What makes a better minibinder for acyl-CoA thioesterase YciA

The target is acyl-CoA thioesterase YciA: MAGIDRQITLRFLSEPADVNFGGKVHGGAVMKWIDLAAYACAAGWSGKYCITAYAGGIRFVQPILVGNIVEVSAKVIYTGKTSMHIGIDVRAGDPKVSERHLTTHCIVIMVAVDEQGQPTPVPEWVPQTENDIHLRDSALRLMEMRKKIGAEMEAHVQK

The starting minibinder is: HLTEEERQEQREAYESDIEWYEDNIKNIRRFYRQGFLDKDEHEEFVGMWERYIASARRILEKLR

Computed backbone of the complex, before any changes:
């Protein structure tokens, strides 16, 4: 039901088909997992089909190994009119132990669309806890920083 | 050490990634033409996907 389930976690084993040279999962596979989790989160929140507009701030902290349990946590951290900013944490670890370590963090912006492919309104996410407020404020600060960087680069080029 | 079969599988994966990134760019351009993105958002989002494409192509070159 739209506007109720703010987060989802996908959990699976990494497979041989996901690897690059040296038996480590390649970055394109991780991006596809991130996109899948972000889509599931955004579609669940909006009740609509969603299209990826942005996947950035990706920081690969540690490699993911073949046979690791992978947990991709996705949650809404800010809503615009038709967009949802999804915070993604990817954790991985040996299935024989309980520890999972952060391997990747990023932000995905998903846009809800109607049957004609036009952006359509989403339910507003209202933070409920202090941590929710910090996450929303962080998303807002990142949007402001990206706008300021763009303006500074245009001014520099014009000089 | 990758076999030729393994190398071909990796090439196909990166080619699939590029197609996905190109599809995202098509959607971003459509949203911009329809007035749902401003100029800065359009340039930022397309630029990001283009950098991902460039990175994937560099890896494909190493696999060939």
């Amino acid at each position: 039901m739209a506007g109720i389930d703010r987060q989802i976690t996908l959990r699976f084993l990494s497979e041989p088909a996901d690897v690059n040279f040296g038996g480590k999962v390649h970055g394109g596979a991780v991006m596809k997992w991130i996109d899948l989790a972000a889509y599931a989160c955004a579609a669940g929140w909006s009740g609509k089909y969603c299209i990826t507009a942005y996947a950035g701030g990706i920081r690969f902290v540690q490699p993911i190994l073949v046979g690791n349990i992978v947990e991709v946590s996705a949650k809404v951290i800010y809503t615009g009119k038709t967009s949802m900013h999804i915070g993604i944490d990817v954790r991985a670890g040996d299935p024989k132990v309980s520890e999972r370590h952060l391997t990747t963090h990023c932000i995905v912006i998903m846009v809800a669309v109607d049957e004609q492919g036009q952006p359509t309104p989403v339910p507003e996410w209202v933070p409920q806890t202090e941590n929710d407020i910090h996450l929303r404020d962080s998303a807002l600060r990142l949007m402001e920083m990206r706008k300021k960087i763009g303006a500074e680069m245009e001014a520099h080029v014009q000089k | 050490h990758l076999t030729e079969e393994e190398r071909q599988e990796q090439r196909e994966a990166y080619e699939s990634d590029i197609e996905w990134y190109e599809d995202n760019i098509k959607n971003i351009r459509r949203f911009y033409r329809q007035g749902f993105l401003d100029k800065d958002e359009h340039e930022e989002f397309v630029g990001m996907w283009e950098r991902y494409i460039a990175s994937a192509r560099r890896i494909l070159e190493k696999l060939r």

All structures and outcomes here are computed predictions about the binding interface, and none has been measured.

Trial 1. The binder gets two replacements, Q10E and E43R. Q10, in its first helix, hydrogen-bonds to the backbone of target V19, while E43, in its second, sits near the like-charged target E154. The pair is predicted to strengthen binding and becomes the current lead. E10 only grazes target N20 and F21, but R43 forms a salt bridge with E154. Turning repulsion into attraction is the likelier explanation, though neither replacement is tested alone.

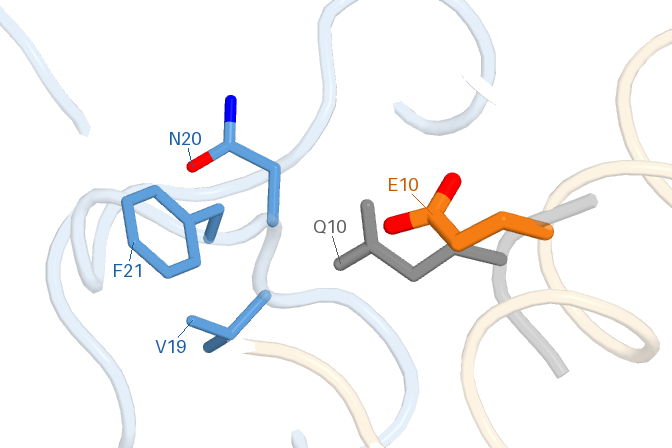
Q10E near target V19, N20 and F21, with the old side chain in gray, the new one in orange and target residues in blue. The close-ups each come from a single predicted structure, whose polar contacts are dashed; the description keeps to bonds found in a majority of the models.

Trial 2. Next come D17E and E44W. Binder D17 has a salt bridge to target K32, and E44 rests against target Y54 and R146. Predicted binding weakens sharply, and the current lead stays. The variant has no reliable placement on the target, so its contacts are unknown. The longer glutamate may misalign the bridge, or the bulky tryptophan may not fit.

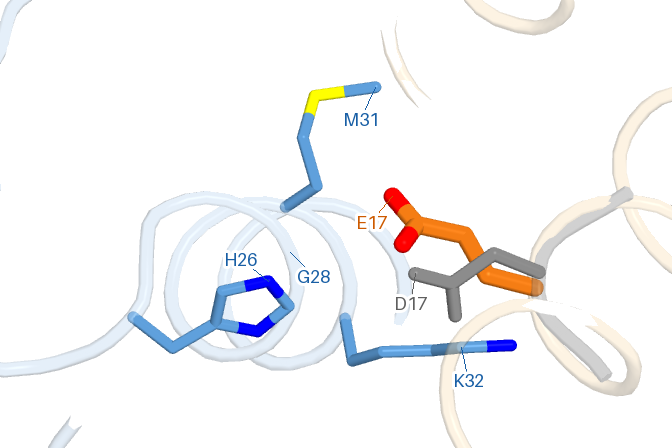
D17E with target H26, G28, M31 and K32, the variant laid onto the earlier design's pose.

Trial 3. This trial combines R29K, F31L and M48F. Binder R29 has no lasting contact, F31 nestles among target I51, V111, V113 and P119, and M48 lies on target Y54 and A55. The set is predicted to weaken binding greatly and is dropped. No dependable pose emerges. Leucine could underfill the hydrophobic patch, and a rigid ring at 48 could crowd the target's strand.

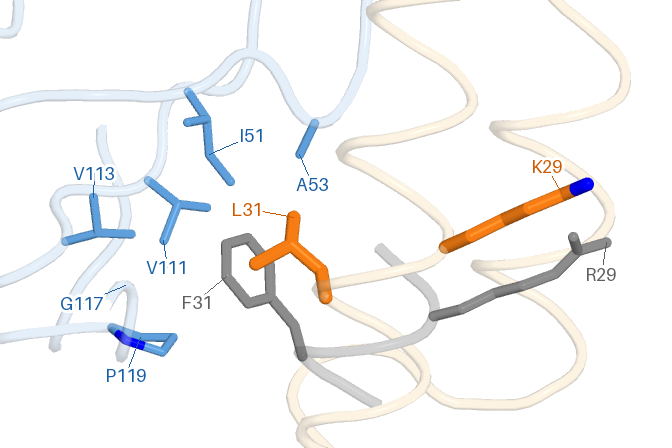
F31L and R29K, with target I51, A53, V111, V113, G117 and P119.

Trial 4. The replacements are A13Q and M48A. Binder A13 makes no consistent contact, and M48 covers target Y54 and A55. Together they are predicted to strengthen binding, and both join the current lead. Q13 brushes target A17, H26 and K32, while A48 still meets Y54. Binder Y52 gains packing on target A55 and I58, and binder K39 takes over the E154 bridge from R43. A small residue at 48 may let the helix settle closer, though Q13 could also contribute.

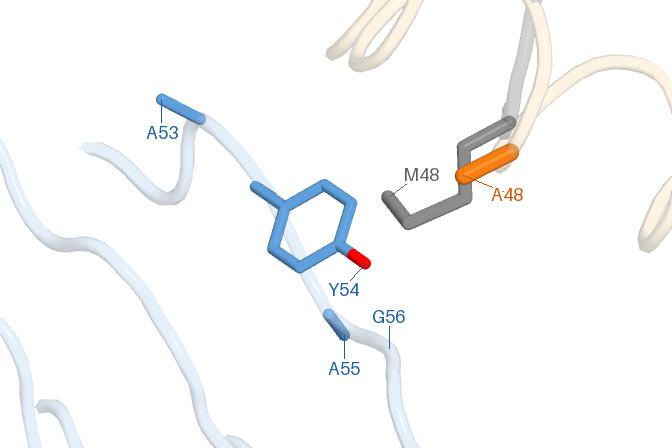
M48A beside target A53, Y54, A55 and G56.

Trial 5. W20V is paired with R43W. Binder W20 lies across target M31, K32 and D35, whereas R43 now only skims target R146 and G150. The prediction is weaker binding, so neither is kept. V20 has no stable contact, W43 hardly reaches G150, and binder Y14 loses its hold on target H26. Valine is probably too short to cover the surface that the ring covers.

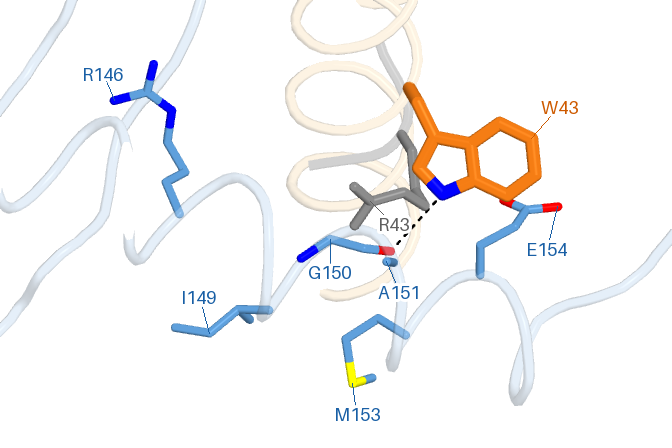
R43W near target R146, I149, G150, A151, M153 and E154.

Trial 6. Here the binder takes E44G and W49E. E44 contacts target Y54 and R146, while W49 spans target T52 through A55 and hydrogen-bonds to the backbone of A53. Binding is predicted to weaken severely, leaving the current lead in place. The complex cannot be modelled with confidence. Glutamate would put a charge where a large ring packs and donates a hydrogen bond, and glycine tends to destabilize helices.

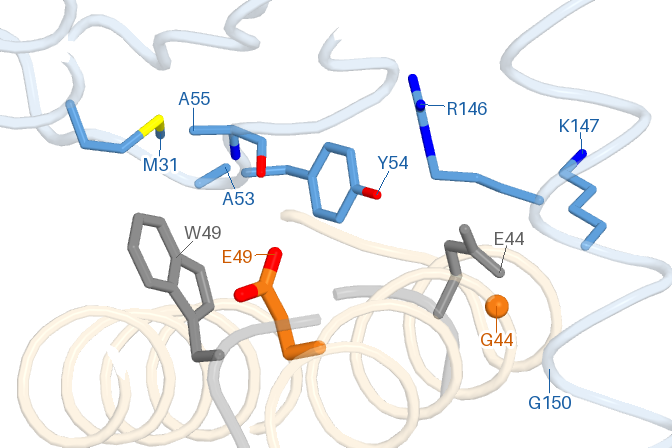
W49E and E44G, with target M31, A53, Y54, A55, R146, K147 and G150.

Trial 7. Y21H and D40S alter two binder residues that only lightly touch the target, at M31 and K147 respectively. They are predicted to weaken binding and are set aside. H21 and S40 make the same faint contacts, and binder R43 regains its bridge to target E154. The contacts do not explain the loss.

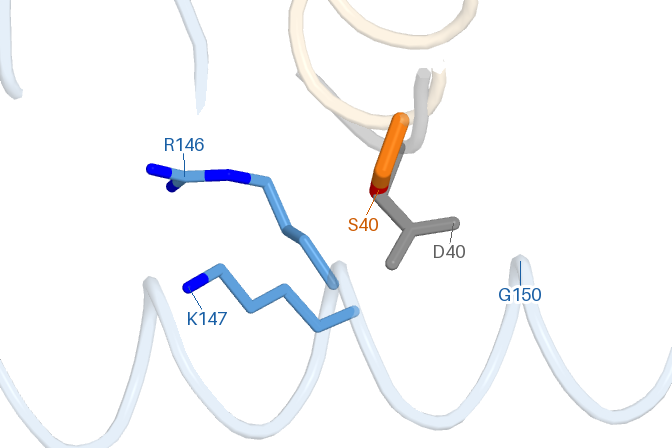
D40S near target R146, K147 and G150.

Trial 8. E10W, N24Q and F36M go in together. Binder E10 now packs against target F21, N24 grazes target T52, and F36, in the loop between the helices, sits on target P119. A large weakening of binding is predicted, and the current lead holds. With no trustworthy pose, the cause is uncertain. Tryptophan may be too bulky beside the target loop, or flexible methionine may stack less well on proline than a ring does.

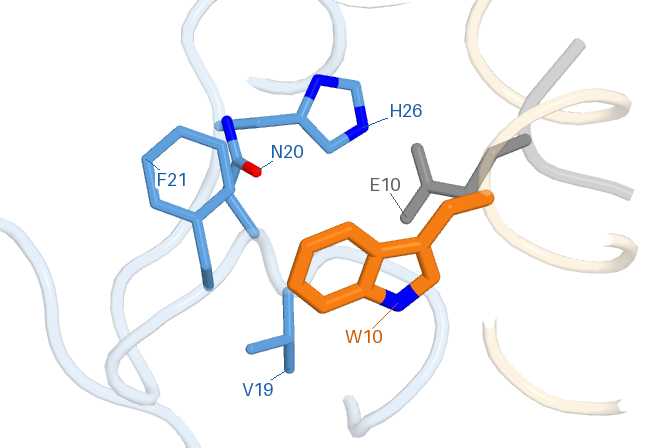
E10W beside target V19, N20, F21 and H26.

Trial 9. This variant carries Y14W, D40Y and F45V. Binder Y14 packs against target H26 and hydrogen-bonds to it, D40 brushes target K147, and F45 covers target A53, Y54 and I109. It is predicted to weaken binding substantially and goes no further. Its position on the target is unresolved. Valine could leave a hydrophobic gap and suits helices poorly, but either enlarged residue could also interfere.

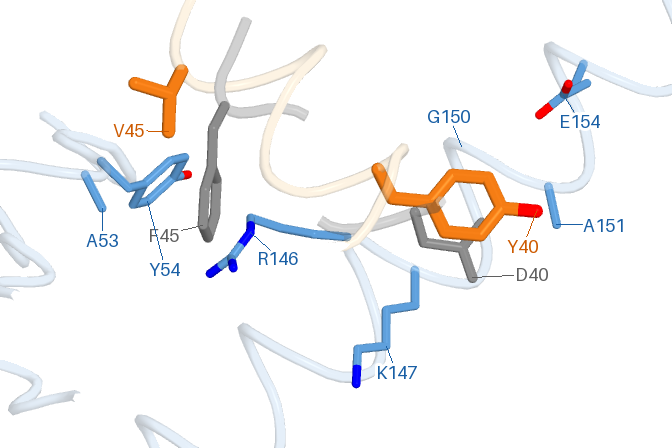
F45V and D40Y, with target A53, Y54, R146, K147, G150, A151 and E154.

Trial 10. Q13L comes with E44A. Binder Q13 lightly touches target A17, H26 and K32, and E44 leans on target Y54 and R146. Modelled binding weakens, so the current lead is unchanged. L13 packs on H26, and A44 keeps only R146. Binder S16 gains a hydrogen bond to K32, and R43 replaces K39 as the partner of target E154. However, binder Y14 loses its hydrogen bond to H26 and Y52 leaves target I58. Those losses, plus the missing acid near R146, may outweigh the gains.

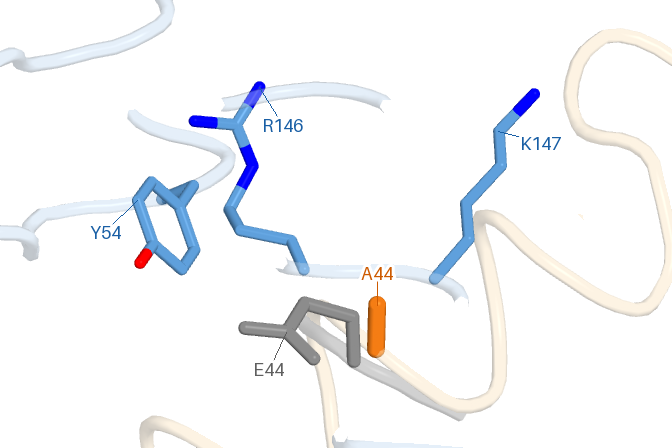
E44A beside target Y54, R146 and K147.

Trial 11. Now the replacements are D40Q and Y52W. Binder D40 skims target K147, while Y52 contacts target M31, A55 and I58 and hydrogen-bonds to the A55 backbone. The two are predicted to weaken binding and are discarded. Q40 stays peripheral. W52 keeps the hydrogen bond, M31 and I58, but no longer packs on A55, and binder E44 loses target Y54. The larger ring may sit less snugly, although removing the charge at 40 could matter too.

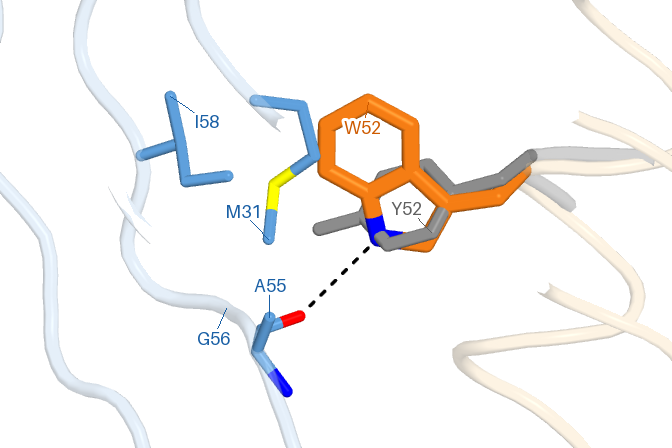
Y52W with target M31, A55, G56 and I58.

Trial 12. Q34F and K39N change binder residues that make a hydrogen bond to target Q118 and a salt bridge to target E154, respectively. Weaker binding is predicted, and the current lead stands. F34 only grazes Q118, and N39 has no persistent partner. The likely cost is giving up polar contacts without gaining useful packing.

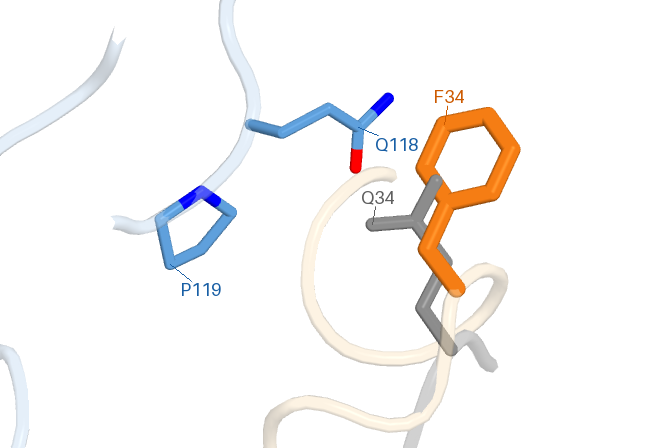
Q34F beside target Q118 and P119.

Trial 13. The binder receives Y14M and R30I. Y14 packs and hydrogen-bonds with target H26, and R30 hydrogen-bonds to the backbone of target G117. This combination is predicted to weaken binding and is not carried forward. M14 retains only the packing, and I30 loses contact. Neither side chain can replace the old hydrogen bond, and the return of binder R43's bridge to target E154 apparently does not compensate.

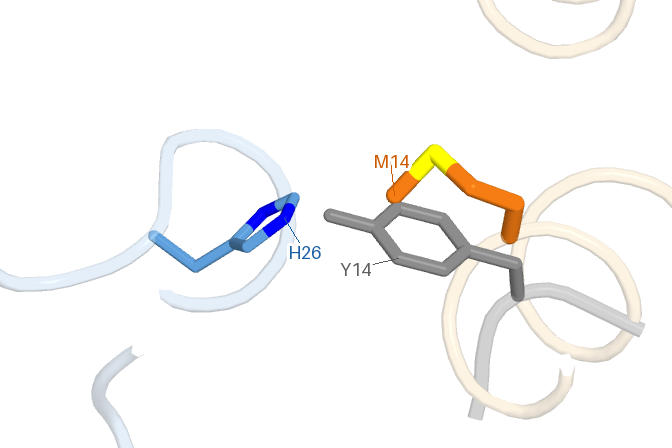
Y14M beside target H26.

Trial 14. E10S is tried with N24L. Binder E10 lies against target F21, and N24 just reaches target T52. Predicted binding is essentially unchanged, so the current lead is retained. S10 loses contact, while L24 packs on T52. Binder L63 also picks up F21, and R43 bridges to target E154. Gains and losses may cancel, or position 10 may contribute little.

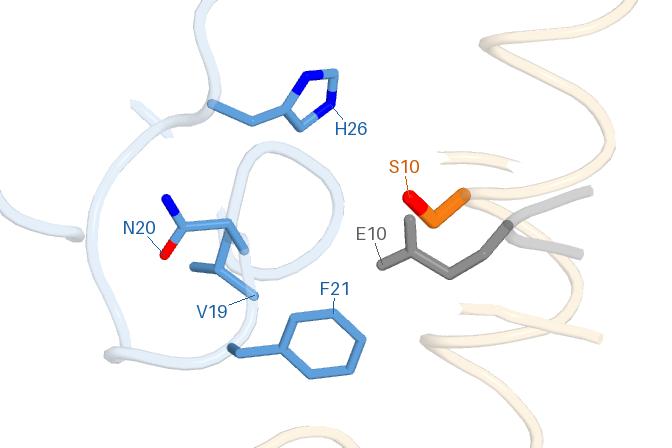
E10S near target V19, N20, F21 and H26.

Trial 15. E6Y and N27L both sit in the binder's first helix, where E6 touches target F21 and N27 touches target I51. They are predicted to weaken binding markedly, and both are dropped. L27 still meets I51, but Y6 has no settled contact. Binder L2 loses F21, W49 loses target A55, and D40 ends up near the like-charged target E154, although R43 bridges to it. These scattered changes suggest that the whole binder sits less well.

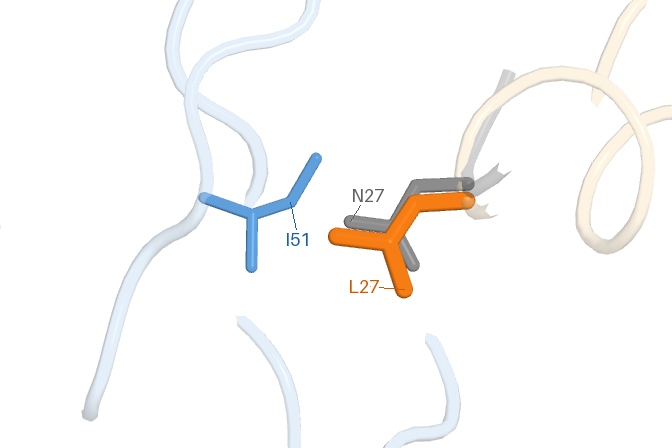
N27L beside target I51.

Trial 16. The next set is E10D, Q34L and F36L. Binder E10 packs on target F21, Q34 hydrogen-bonds to target Q118, and F36 rests on target P119. The prediction is much weaker binding, and the current lead remains. D10 keeps F21, L36 contacts target V111 and P119, and L34 only brushes Q118 and P119. Binder Y21 gains target M31 while E44 loses target Y54. The lost hydrogen bond and aromatic ring may contribute, but the contacts hardly account for so large a drop.

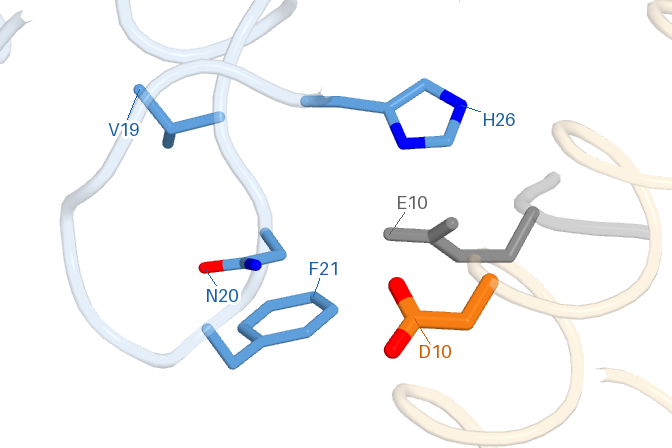
E10D near target V19, N20, F21 and H26.

Trial 17. E6H accompanies E44R. Binder E6 contacts target F21, and E44 contacts target Y54 and R146. Binding is predicted to weaken, so the pair is left behind. H6 makes no sustained contact, R44 puts its positive charge against R146, and binder Y52 loses target I58. Repulsion is a plausible cause, though the neutral replacements at 44 also appear in variants that fare worse.

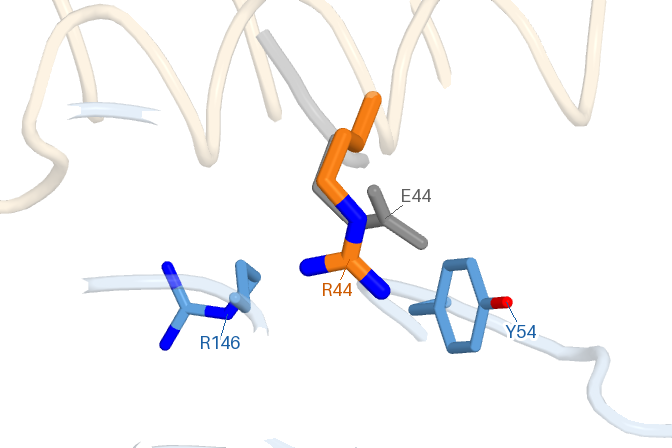
E44R beside target Y54 and R146.

Trial 18. This trial brings W20F, N24H and K39R. Binder W20 covers target M31, K32 and D35, N24 grazes target T52, and K39 bridges to target E154. The trio is predicted to strengthen binding and forms the new current lead. F20 keeps the same partners, H24 packs on T52 and hydrogen-bonds to D35, and R39 only skims E154. Binder E9 gains packing on target F21, Q13 bonds to the target V19 backbone, and S16 bonds to K32. Binder Y14 loses its hydrogen bond to target H26, and E44 loses target Y54. A smaller ring beside a polar histidine may seat the first helix better, though no replacement is isolated.

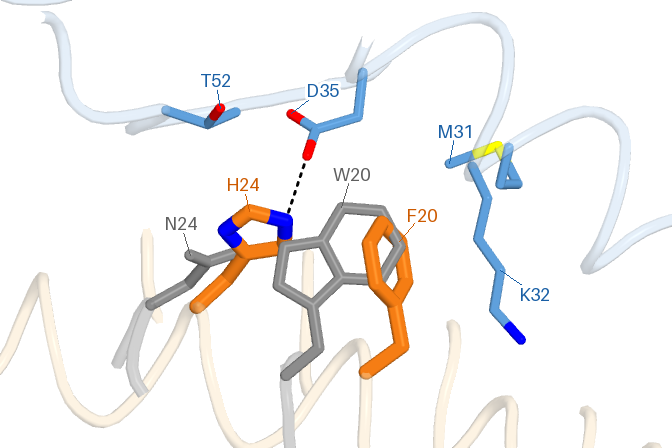
W20F and N24H, with target M31, K32, D35 and T52.

Trial 19. F31W, E44I and A48F are made together. Binder F31 sits among target I51, V111, V113 and P119, E44 meets target R146 and K147, and A48 touches target Y54. They are predicted to weaken binding heavily and are not adopted. W31 keeps its partners and bonds to the target G117 backbone, I44 adds Y54, and F48 adds target A55. Binder Q34 also gains a bond to target Q118, and D38 and D40 engage K147. In the first helix, however, E9 loses target F21, and Q13 loses target V19 and H26. The added bulk may tilt the binder away from that loop.

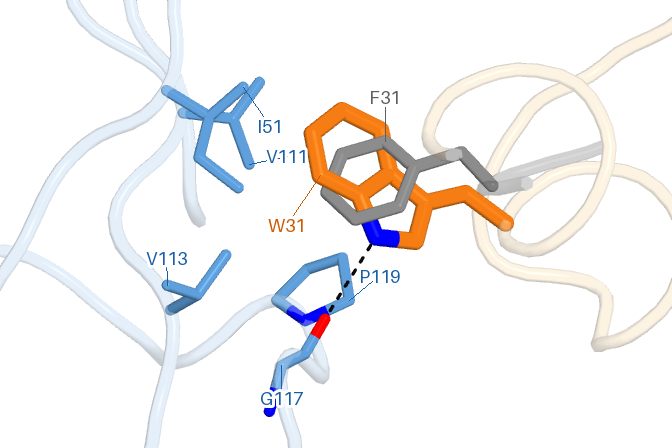
F31W with target I51, V111, V113, G117 and P119.

The best design overall comes from trial 18. It carries Q10E, A13Q, W20F, N24H, K39R, E43R and M48A, and is predicted to bind far more strongly than the start, with a confidently modelled interface.

Its sequence is: HLTEEERQEEREQYESDIEFYEDHIKNIRRFYRQGFLDRDEHREFVGAWERYIASARRILEKLR

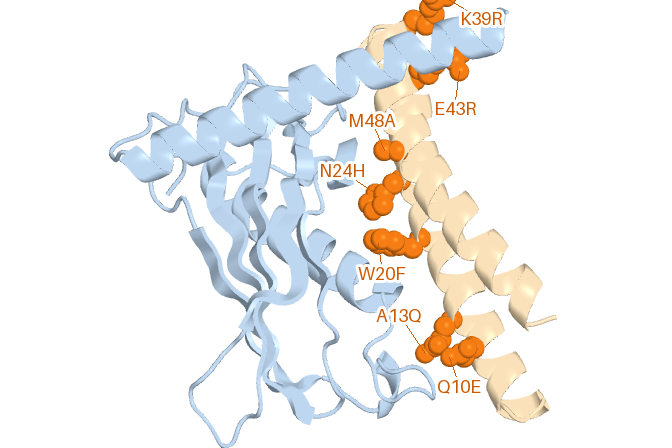
The final complex, with the target in pale blue, the binder in pale orange and side chains that differ from the start as orange spheres.

Since every trial changes several residues, preferences at single positions are inferences. The predictions favor an aromatic core over the target's strands: binder F31 on target I51, V111, V113 and P119, F45 on A53, Y54 and I109, and F36 on P119. Binder W49 and Y52 combine packing with hydrogen bonds to the backbone of target A53 and A55. Between these rings, a small residue is favored at binder position 48.

Along the first helix, they favor binder F20 over target M31, K32 and D35, with H24 bonding to D35. Binder S16 and D17 supply polar and acidic partners for target K32, Q13 bonds to the V19 backbone, Y14 packs on H26, and L2, E6 and E9 surround target F21. On the second helix, they favor complementary charge, with binder R43 facing target E154 and E44 beside target R146 and K147.

The predictions disfavor shrinking the core rings, adding bulk at binder positions 31, 48 or 52, placing like charges together, and swapping hydrogen-bonding residues at the edge for hydrophobic ones. They also give no reliable reward for extra local contacts that come with a looser fit elsewhere.